User: The target is signal recognition particle 19 kDa protein from Thermocladium, and the binder is a nanobody.

Target sequence: MRGLMRRNRLIVWRVNLAAIPRRRGRAVPKNLAIKDPSLEEIANAMRRLGLEPETHPEKRYPSLWFDESVNGYVSAVKSEDVKRRRILIEIARIIKTSREAEARS

Starting nanobody: QVQLVESGGGLAQAGGSLRLSCAASGRTDSPYIVAWFRQPPGKEREFVAAGILFSSKTYYADSVKGRFTISRDNAKNTVYLQMNSLKPEDTAVYYCAAGEAVSNWSEEGFDYWGQGTQVTVSS

The two are predicted to dock like this:
Amino acid sequence: MRGLMRRNRLIVWRVNLAAIPRRRGRAVPKNLAIKDPSLEEIANAMRRLGLEPETHPEKRYPSLWFDESVNGYVSAVKSEDVKRRRILIEIARIIKTSREAEARS
Amino acid sequence: QVQLVESGGGLAQAGGSLRLSCAASGRTDSPYIVAWFRQPPGKEREFVAAGILFSSKTYYADSVKGRFTISRDNAKNTVYLQMNSLKPEDTAVYYCAAGEAVSNWSEEGFDYWGQGTQVTVSS
């Protein structure tokens, strides 16, 4: 069963949602990218999706080009029937909507 | 707007099986939780089972654990409740409901409701 849990493990780095070039780790379309996304925003979005996030603020994104200022990821177990990219898009949408609601209030 | 339509109810013998379906139409990727509730004759509506779109997690009322299984077909945007080892106590109108993940499975956490499907289990 542990191998199955690893296949269903979702890892979302701050860079994956960030308004940065794809070559630097962005994994969502540019129009959904978030300026300076926080781990708290990602974790809250995961909770809204019914996931159970675990935050890892000290972890570094592996790459030659990545800025340490965007370190950290949030992890959760996901349904194997749903692709990571679909969940990333929904997380980005939730964060954008939440920021828009706060700006209006 | 999300519309929910239940089907698959009917008459069953004790020990038998039925499969309920909840077909969702409207918005394609929301809501994130689908749950089944039931209302036995003369009683308050009660939680039965829930599934989360993005998680493998499922939740069941103690009275149905091991007998009922919730599942989902994302291609059909449909949620199923497989009911095995039926008992007369399972007789109720079964409702499909949809909402967000912050619910403690209370009715207030679900914004969308189907009209219900009758399940009758005879001894």

How does this design sit on the target?

Model: With each chain numbered sequentially, not by an antibody scheme, the nanobody's F54 in CDR2 nestles among target L49, L51, V82, R86, I87 and E90. Nearby, I52 rests on target G50 and K57 forms a salt bridge with target E52. In CDR1, Y32 leans on target L49, while D29 pairs with target R93 and lies near the like-charged E90. In CDR3, E100 pairs with target R48. Every structure and binding outcome here is computed, with nothing measured.

User: What does the first step, S30→I in CDR1, do?

Model: S30 has no consistent contact with the target. Predicted binding is essentially unchanged, so the starting design remains the parent sequence, the one each step builds on. The isoleucine only grazes target R86, probably burying too little surface to matter.

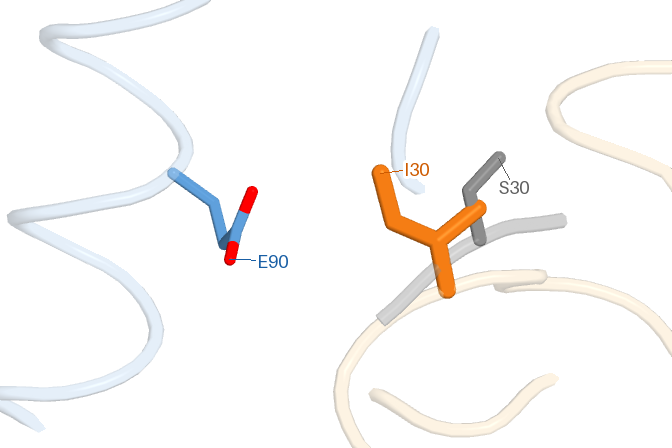
S30→I is shown with target E90, with the old side chain gray, the new one orange and the target blue. The close-ups each come from a single predicted structure, whose polar contacts are dashed; the discussion ignores those that don't recur across predictions.

User: What about I33→L together with S56→G?

Model: I33 in CDR1 has no regular partner on the target, and S56 in CDR2 brushes target K78, S79 and E80. Predicted binding is improved, and both substitutions enter the parent sequence. L33 still lacks a partner, and G56 just reaches target S79. Glycine may let the loop turn more easily, but the contacts don't explain the gain, and neither substitution can be credited alone.

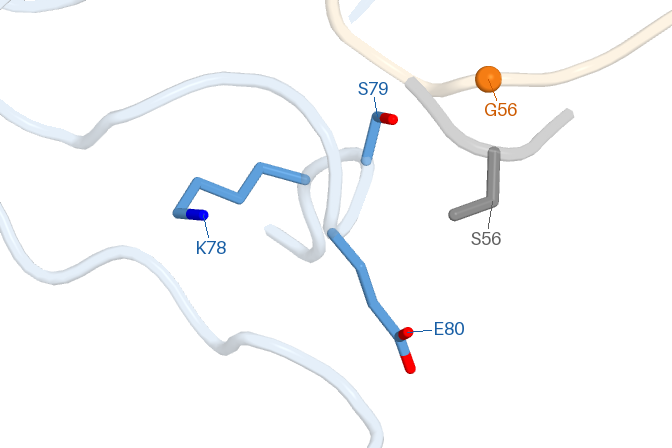
S56→G is shown beside target K78, S79 and E80.

User: And G56→D at that same position?

Model: The glycine lightly touches target S79. This variant is predicted to bind worse, so G56 stays. The aspartate lies against target S79 and hydrogen-bonds to it, but binder D29 loses both its salt bridge to target R93 and its closeness to E90. The new local contact may shift the nanobody at a cost elsewhere.

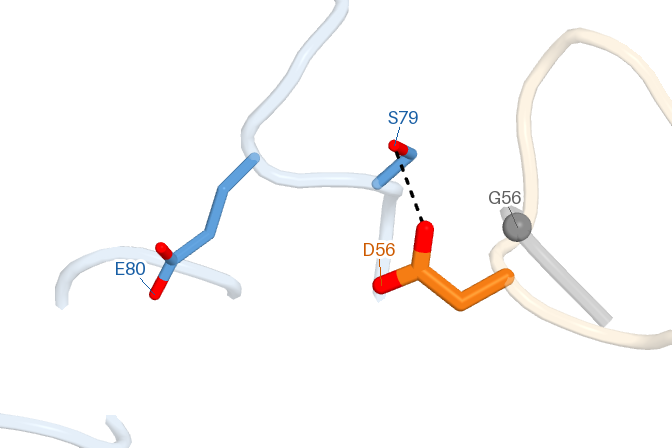
G56→D appears with target S79 and E80.

User: How does I52→R with G56→S fare?

Model: In CDR2, I52 covers target G50, and G56 skims target S79. Predicted binding is much weaker, and the pair is dropped. No reliable docking emerges. Since serine at 56 is compatible with the starting complex, suspicion falls on the long, charged arginine, though this step doesn't isolate it.

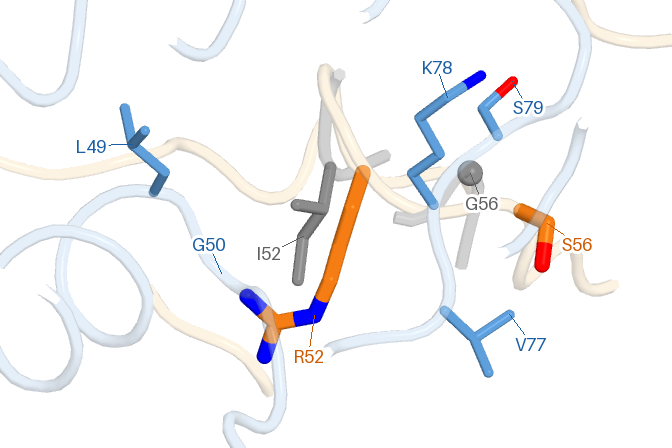
I52→R and G56→S are shown with target L49, G50, V77, K78 and S79.

User: What happens with I52→L and F54→Q?

Model: I52 sits on target G50, while F54 fills the pocket around target L49, L51, V82 and I87 and shares a backbone hydrogen bond with S79. The predicted effect is strongly negative, and neither is kept. The nanobody's placement becomes uncertain. A polar amide would suit that oily pocket poorly, but the leucine's different branching could also contribute.

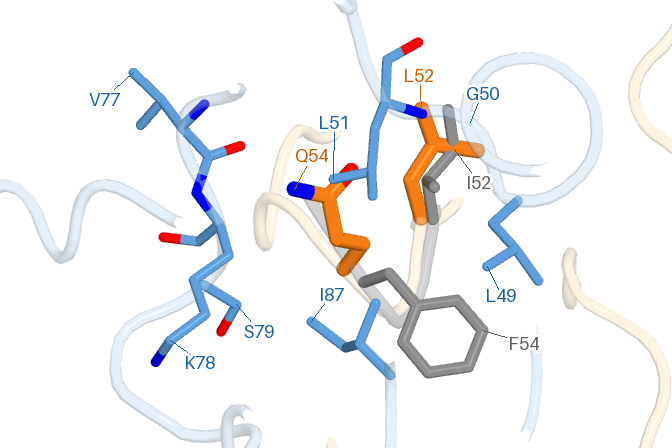
F54→Q and I52→L are overlaid on the parent's pose, with target L49, G50, L51, V77, K78, S79 and I87.

User: What about L53→V, between those two?

Model: L53 presses against target V82. Predicted binding stays about the same, and the parent sequence keeps leucine. Valine makes only glancing contact with target S79 and V82, and binder F54 slips off target E90. A smaller hydrophobic residue seems adequate here.

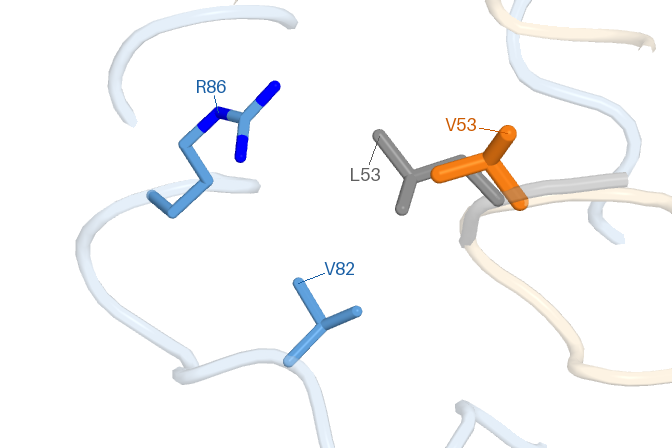
L53→V is shown near target V82 and R86.

User: And F54→M?

Model: The ring contacts target L49, L51, V82, R86, I87 and E90. The predicted effect is roughly neutral, so F54 stays. Methionine retains target L49, L51 and I87 and the backbone bond to S79, although binder D29 loses its bridge to target R93. A flexible nonpolar chain apparently covers the essential part of the pocket.

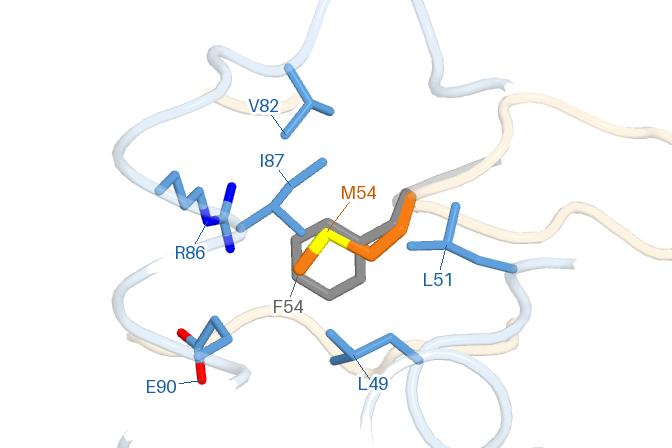
F54→M appears among target L49, L51, V82, R86, I87 and E90.

User: What does S30→I do in the current parent sequence?

Model: S30 now lies just within reach of target R86. Again predicted binding is about level, and serine is retained. Isoleucine touches that arginine just as faintly, so its extra bulk seems to go unused.

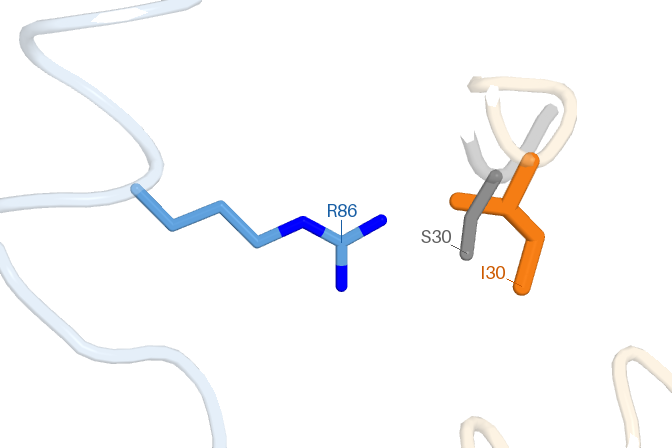
S30→I is shown beside target R86.

User: How about L53→D?

Model: This replaces the CDR2 leucine lying against target V82. The variant is expected to be a far weaker binder and is set aside. It has no dependable bound arrangement. Given that valine is tolerated, the likely problem is a carboxylate giving up water beside a nonpolar side chain.

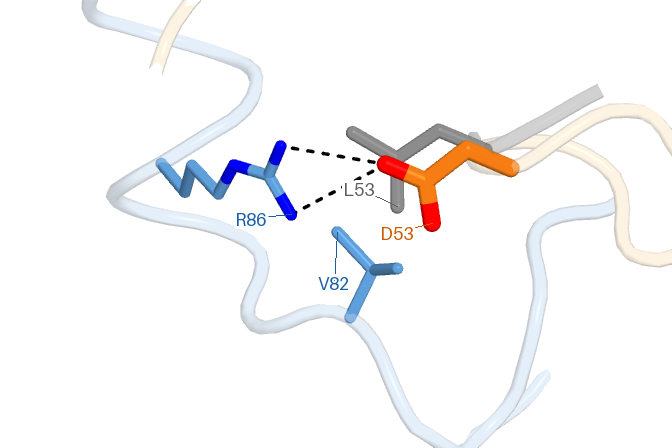
L53→D appears with target V82 and R86.

User: And I52→E in the nanobody?

Model: I52 lies over target G50. Predicted binding is reduced, so isoleucine remains. The complex is too uncertain to assign contacts. Glycine offers mostly backbone to rest on, with no charge to complement a glutamate, and the target's own E52 might add repulsion.

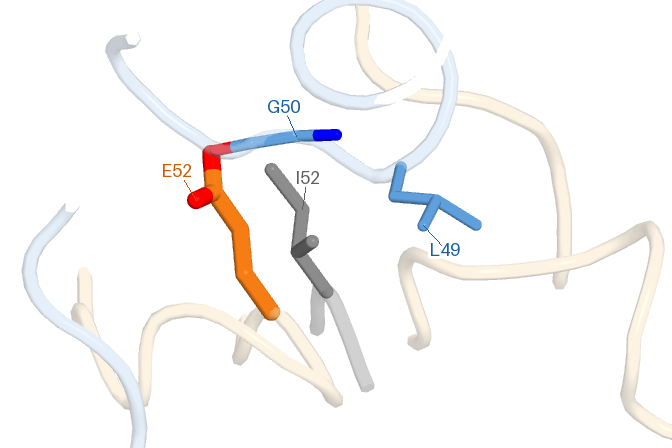
Binder I52→E is shown with target L49 and G50.

User: What does S55→P do?

Model: S55 in CDR2 lightly contacts target G50, L51, V77, K78 and S79. The predicted effect is negative, and serine stays. No clear binding position is found. Proline removes a backbone NH and restricts the chain's angles, which may distort the turn that presents binder F54.

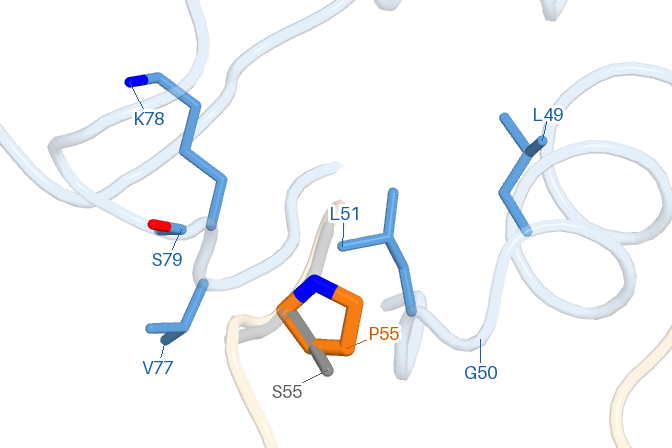
S55→P appears with target L49, G50, L51, V77, K78 and S79.

User: Back in CDR1, what about Y32→A?

Model: In the parent sequence, Y32 lies against target L49 and I94 and hydrogen-bonds to E90. The variant is predicted to bind better, and A32 is carried forward. Alanine has no lasting contact itself, but its neighbors rearrange. Binder D29 trades target R93 for packing and a salt bridge with R86, and binder S30 gains a backbone hydrogen bond to that same arginine. Removing the bulky ring plausibly lets CDR1 settle differently against the target helix.

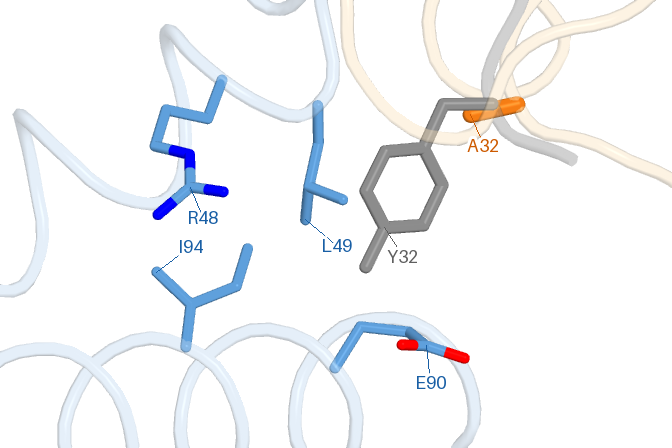
Y32→A is shown with target R48, L49, E90 and I94.

User: How does K57→R compare?

Model: K57 in CDR2 forms a salt bridge with target E52. Predicted binding hardly moves, so lysine is kept. Arginine preserves the charge but only brushes that glutamate, suggesting that a close ion pair here is not decisive.

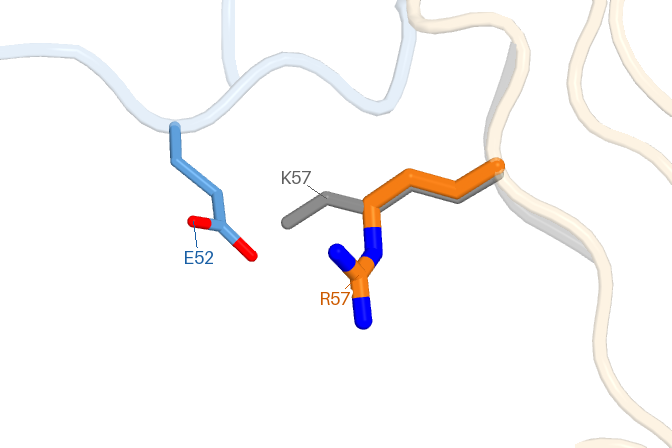
K57→R appears beside target E52.

User: What about F54→W with V102→A?

Model: F54 occupies its hydrophobic pocket, while V102 in CDR3 rests on target G50 and makes a backbone hydrogen bond with R48. Predicted binding is weaker, and both are discarded. Tryptophan keeps all of phenylalanine's partners, but alanine loses the hydrogen bond and merely skims target R48 and G50. Binder D29 also stops packing against target R86. A loosened CDR3 or a crowded pocket could be responsible, and this step cannot separate them.

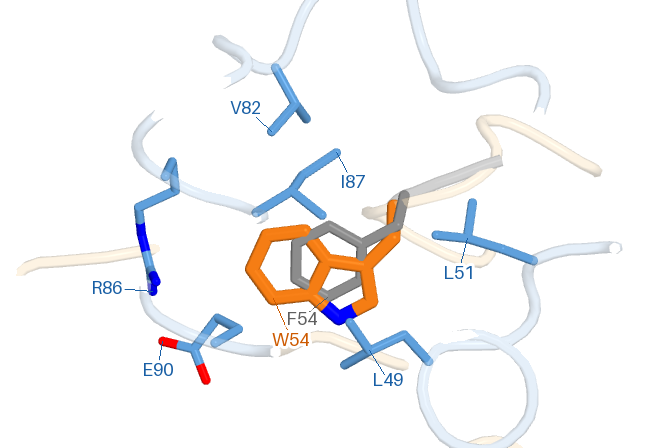
F54→W is shown among target L49, L51, V82, R86, I87 and E90.

User: And F54→S?

Model: The ring spans the pocket from target L49 and L51 to R86, I87 and E90. Predicted binding is sharply reduced, leaving the parent sequence as it is. The nanobody can no longer be placed with confidence, probably because serine is too small and polar to fill that space.

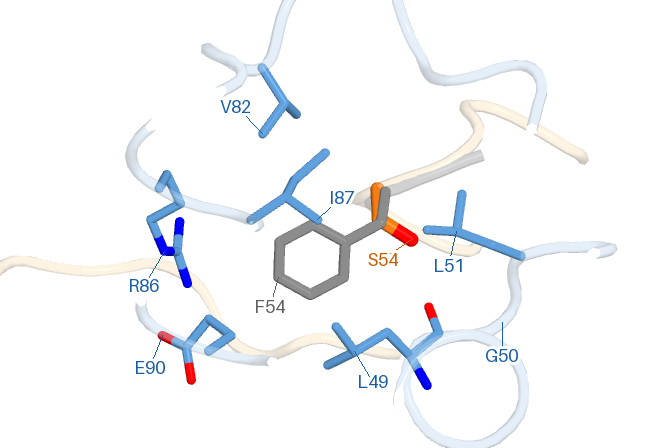
F54→S is overlaid on the parent's pose, with target L49, G50, L51, V82, R86, I87 and E90.

User: What does F54→Q do on its own?

Model: It replaces the same ring, with its contacts to target L49, L51, V82 and I87. This variant is predicted to bind far worse and is not kept. Again there is no trustworthy docking, so glutamine is enough to cause that without I52→L. Because the similarly sized methionine is tolerated, polarity is the likelier cause than size.

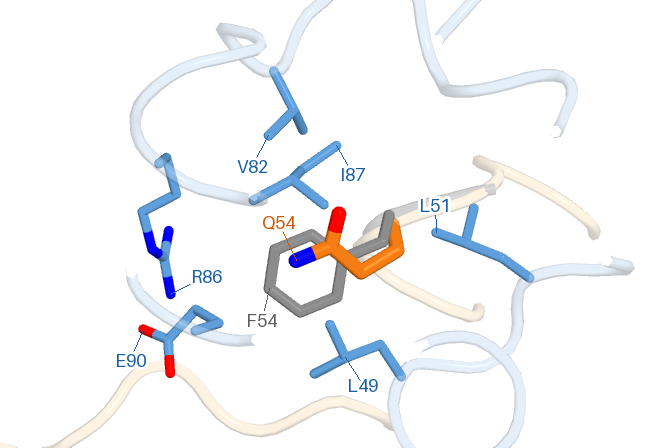
F54→Q is overlaid on the parent's pose, with target L49, L51, V82, R86, I87 and E90.

User: How about D29→E?

Model: D29 in CDR1 lies against target R86 and forms a salt bridge with it, close to the negative E90. Predicted binding is practically unchanged, and aspartate stays. Glutamate reproduces both the attraction and the potential repulsion, so its added length seems to matter little.

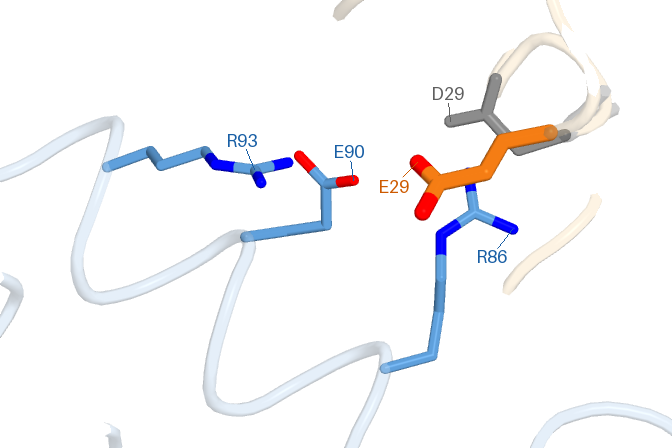
D29→E appears with target R86, E90 and R93.

User: What happens with A101→L?

Model: A101 in CDR3 only just touches target R48. Predicted binding is much stronger, and L101 joins the parent sequence. Leucine fits against target R48 and I94, and binder V102 gains contact with target L49. The larger side chain probably buries nonpolar surface between the two helices, using the isoleucine and the arginine's hydrocarbon stem.

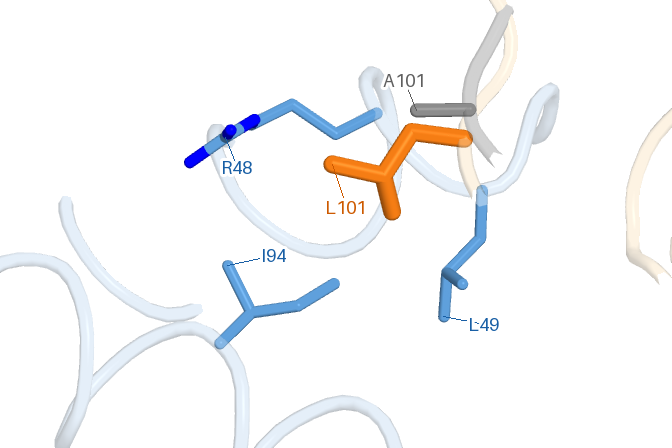
A101→L is shown with target R48, L49 and I94.

User: Which design comes out best overall, and what does this target want from a binder?

Model: The best design carries Y32→A, I33→L, S56→G and A101→L, and is expected to be a far stronger binder than the start.

Final nanobody: QVQLVESGGGLAQAGGSLRLSCAASGRTDSPALVAWFRQPPGKEREFVAAGILFSGKTYYADSVKGRFTISRDNAKNTVYLQMNSLKPEDTAVYYCAAGELVSNWSEEGFDYWGQGTQVTVSS

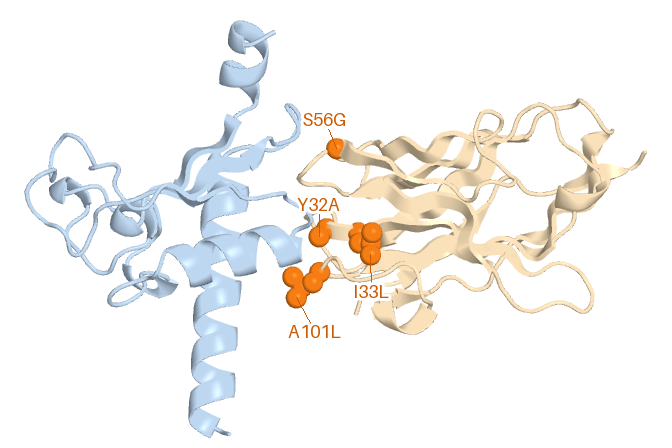
The whole final complex shows the target in pale blue and the binder in pale orange, with side chains that differ from the start as orange spheres.

The predictions favor a hydrophobic center in CDR2. Binder position 54 needs a sizeable nonpolar side chain, phenylalanine or methionine, against target L49, L51 and I87, with its backbone bonded to S79. Beside it, I52 covers target G50, and leucine or valine at 53 faces target V82. In CDR3, they favor leucine at 101 to reach target R48 and I94, alongside V102, which contacts target L49 and G50 and bonds to the backbone of R48.

Around that center, alanine is preferred to tyrosine at binder position 32, either acidic residue at 29 can pair with target R86, and lysine or arginine serves at 57 near target E52. The predictions argue against polar residues at binder position 54, negative charge at 52, 53 or 56, and proline at 55. Arginine at 52, tryptophan at 54 and alanine at 102 also warrant caution, though each appears only alongside another substitution.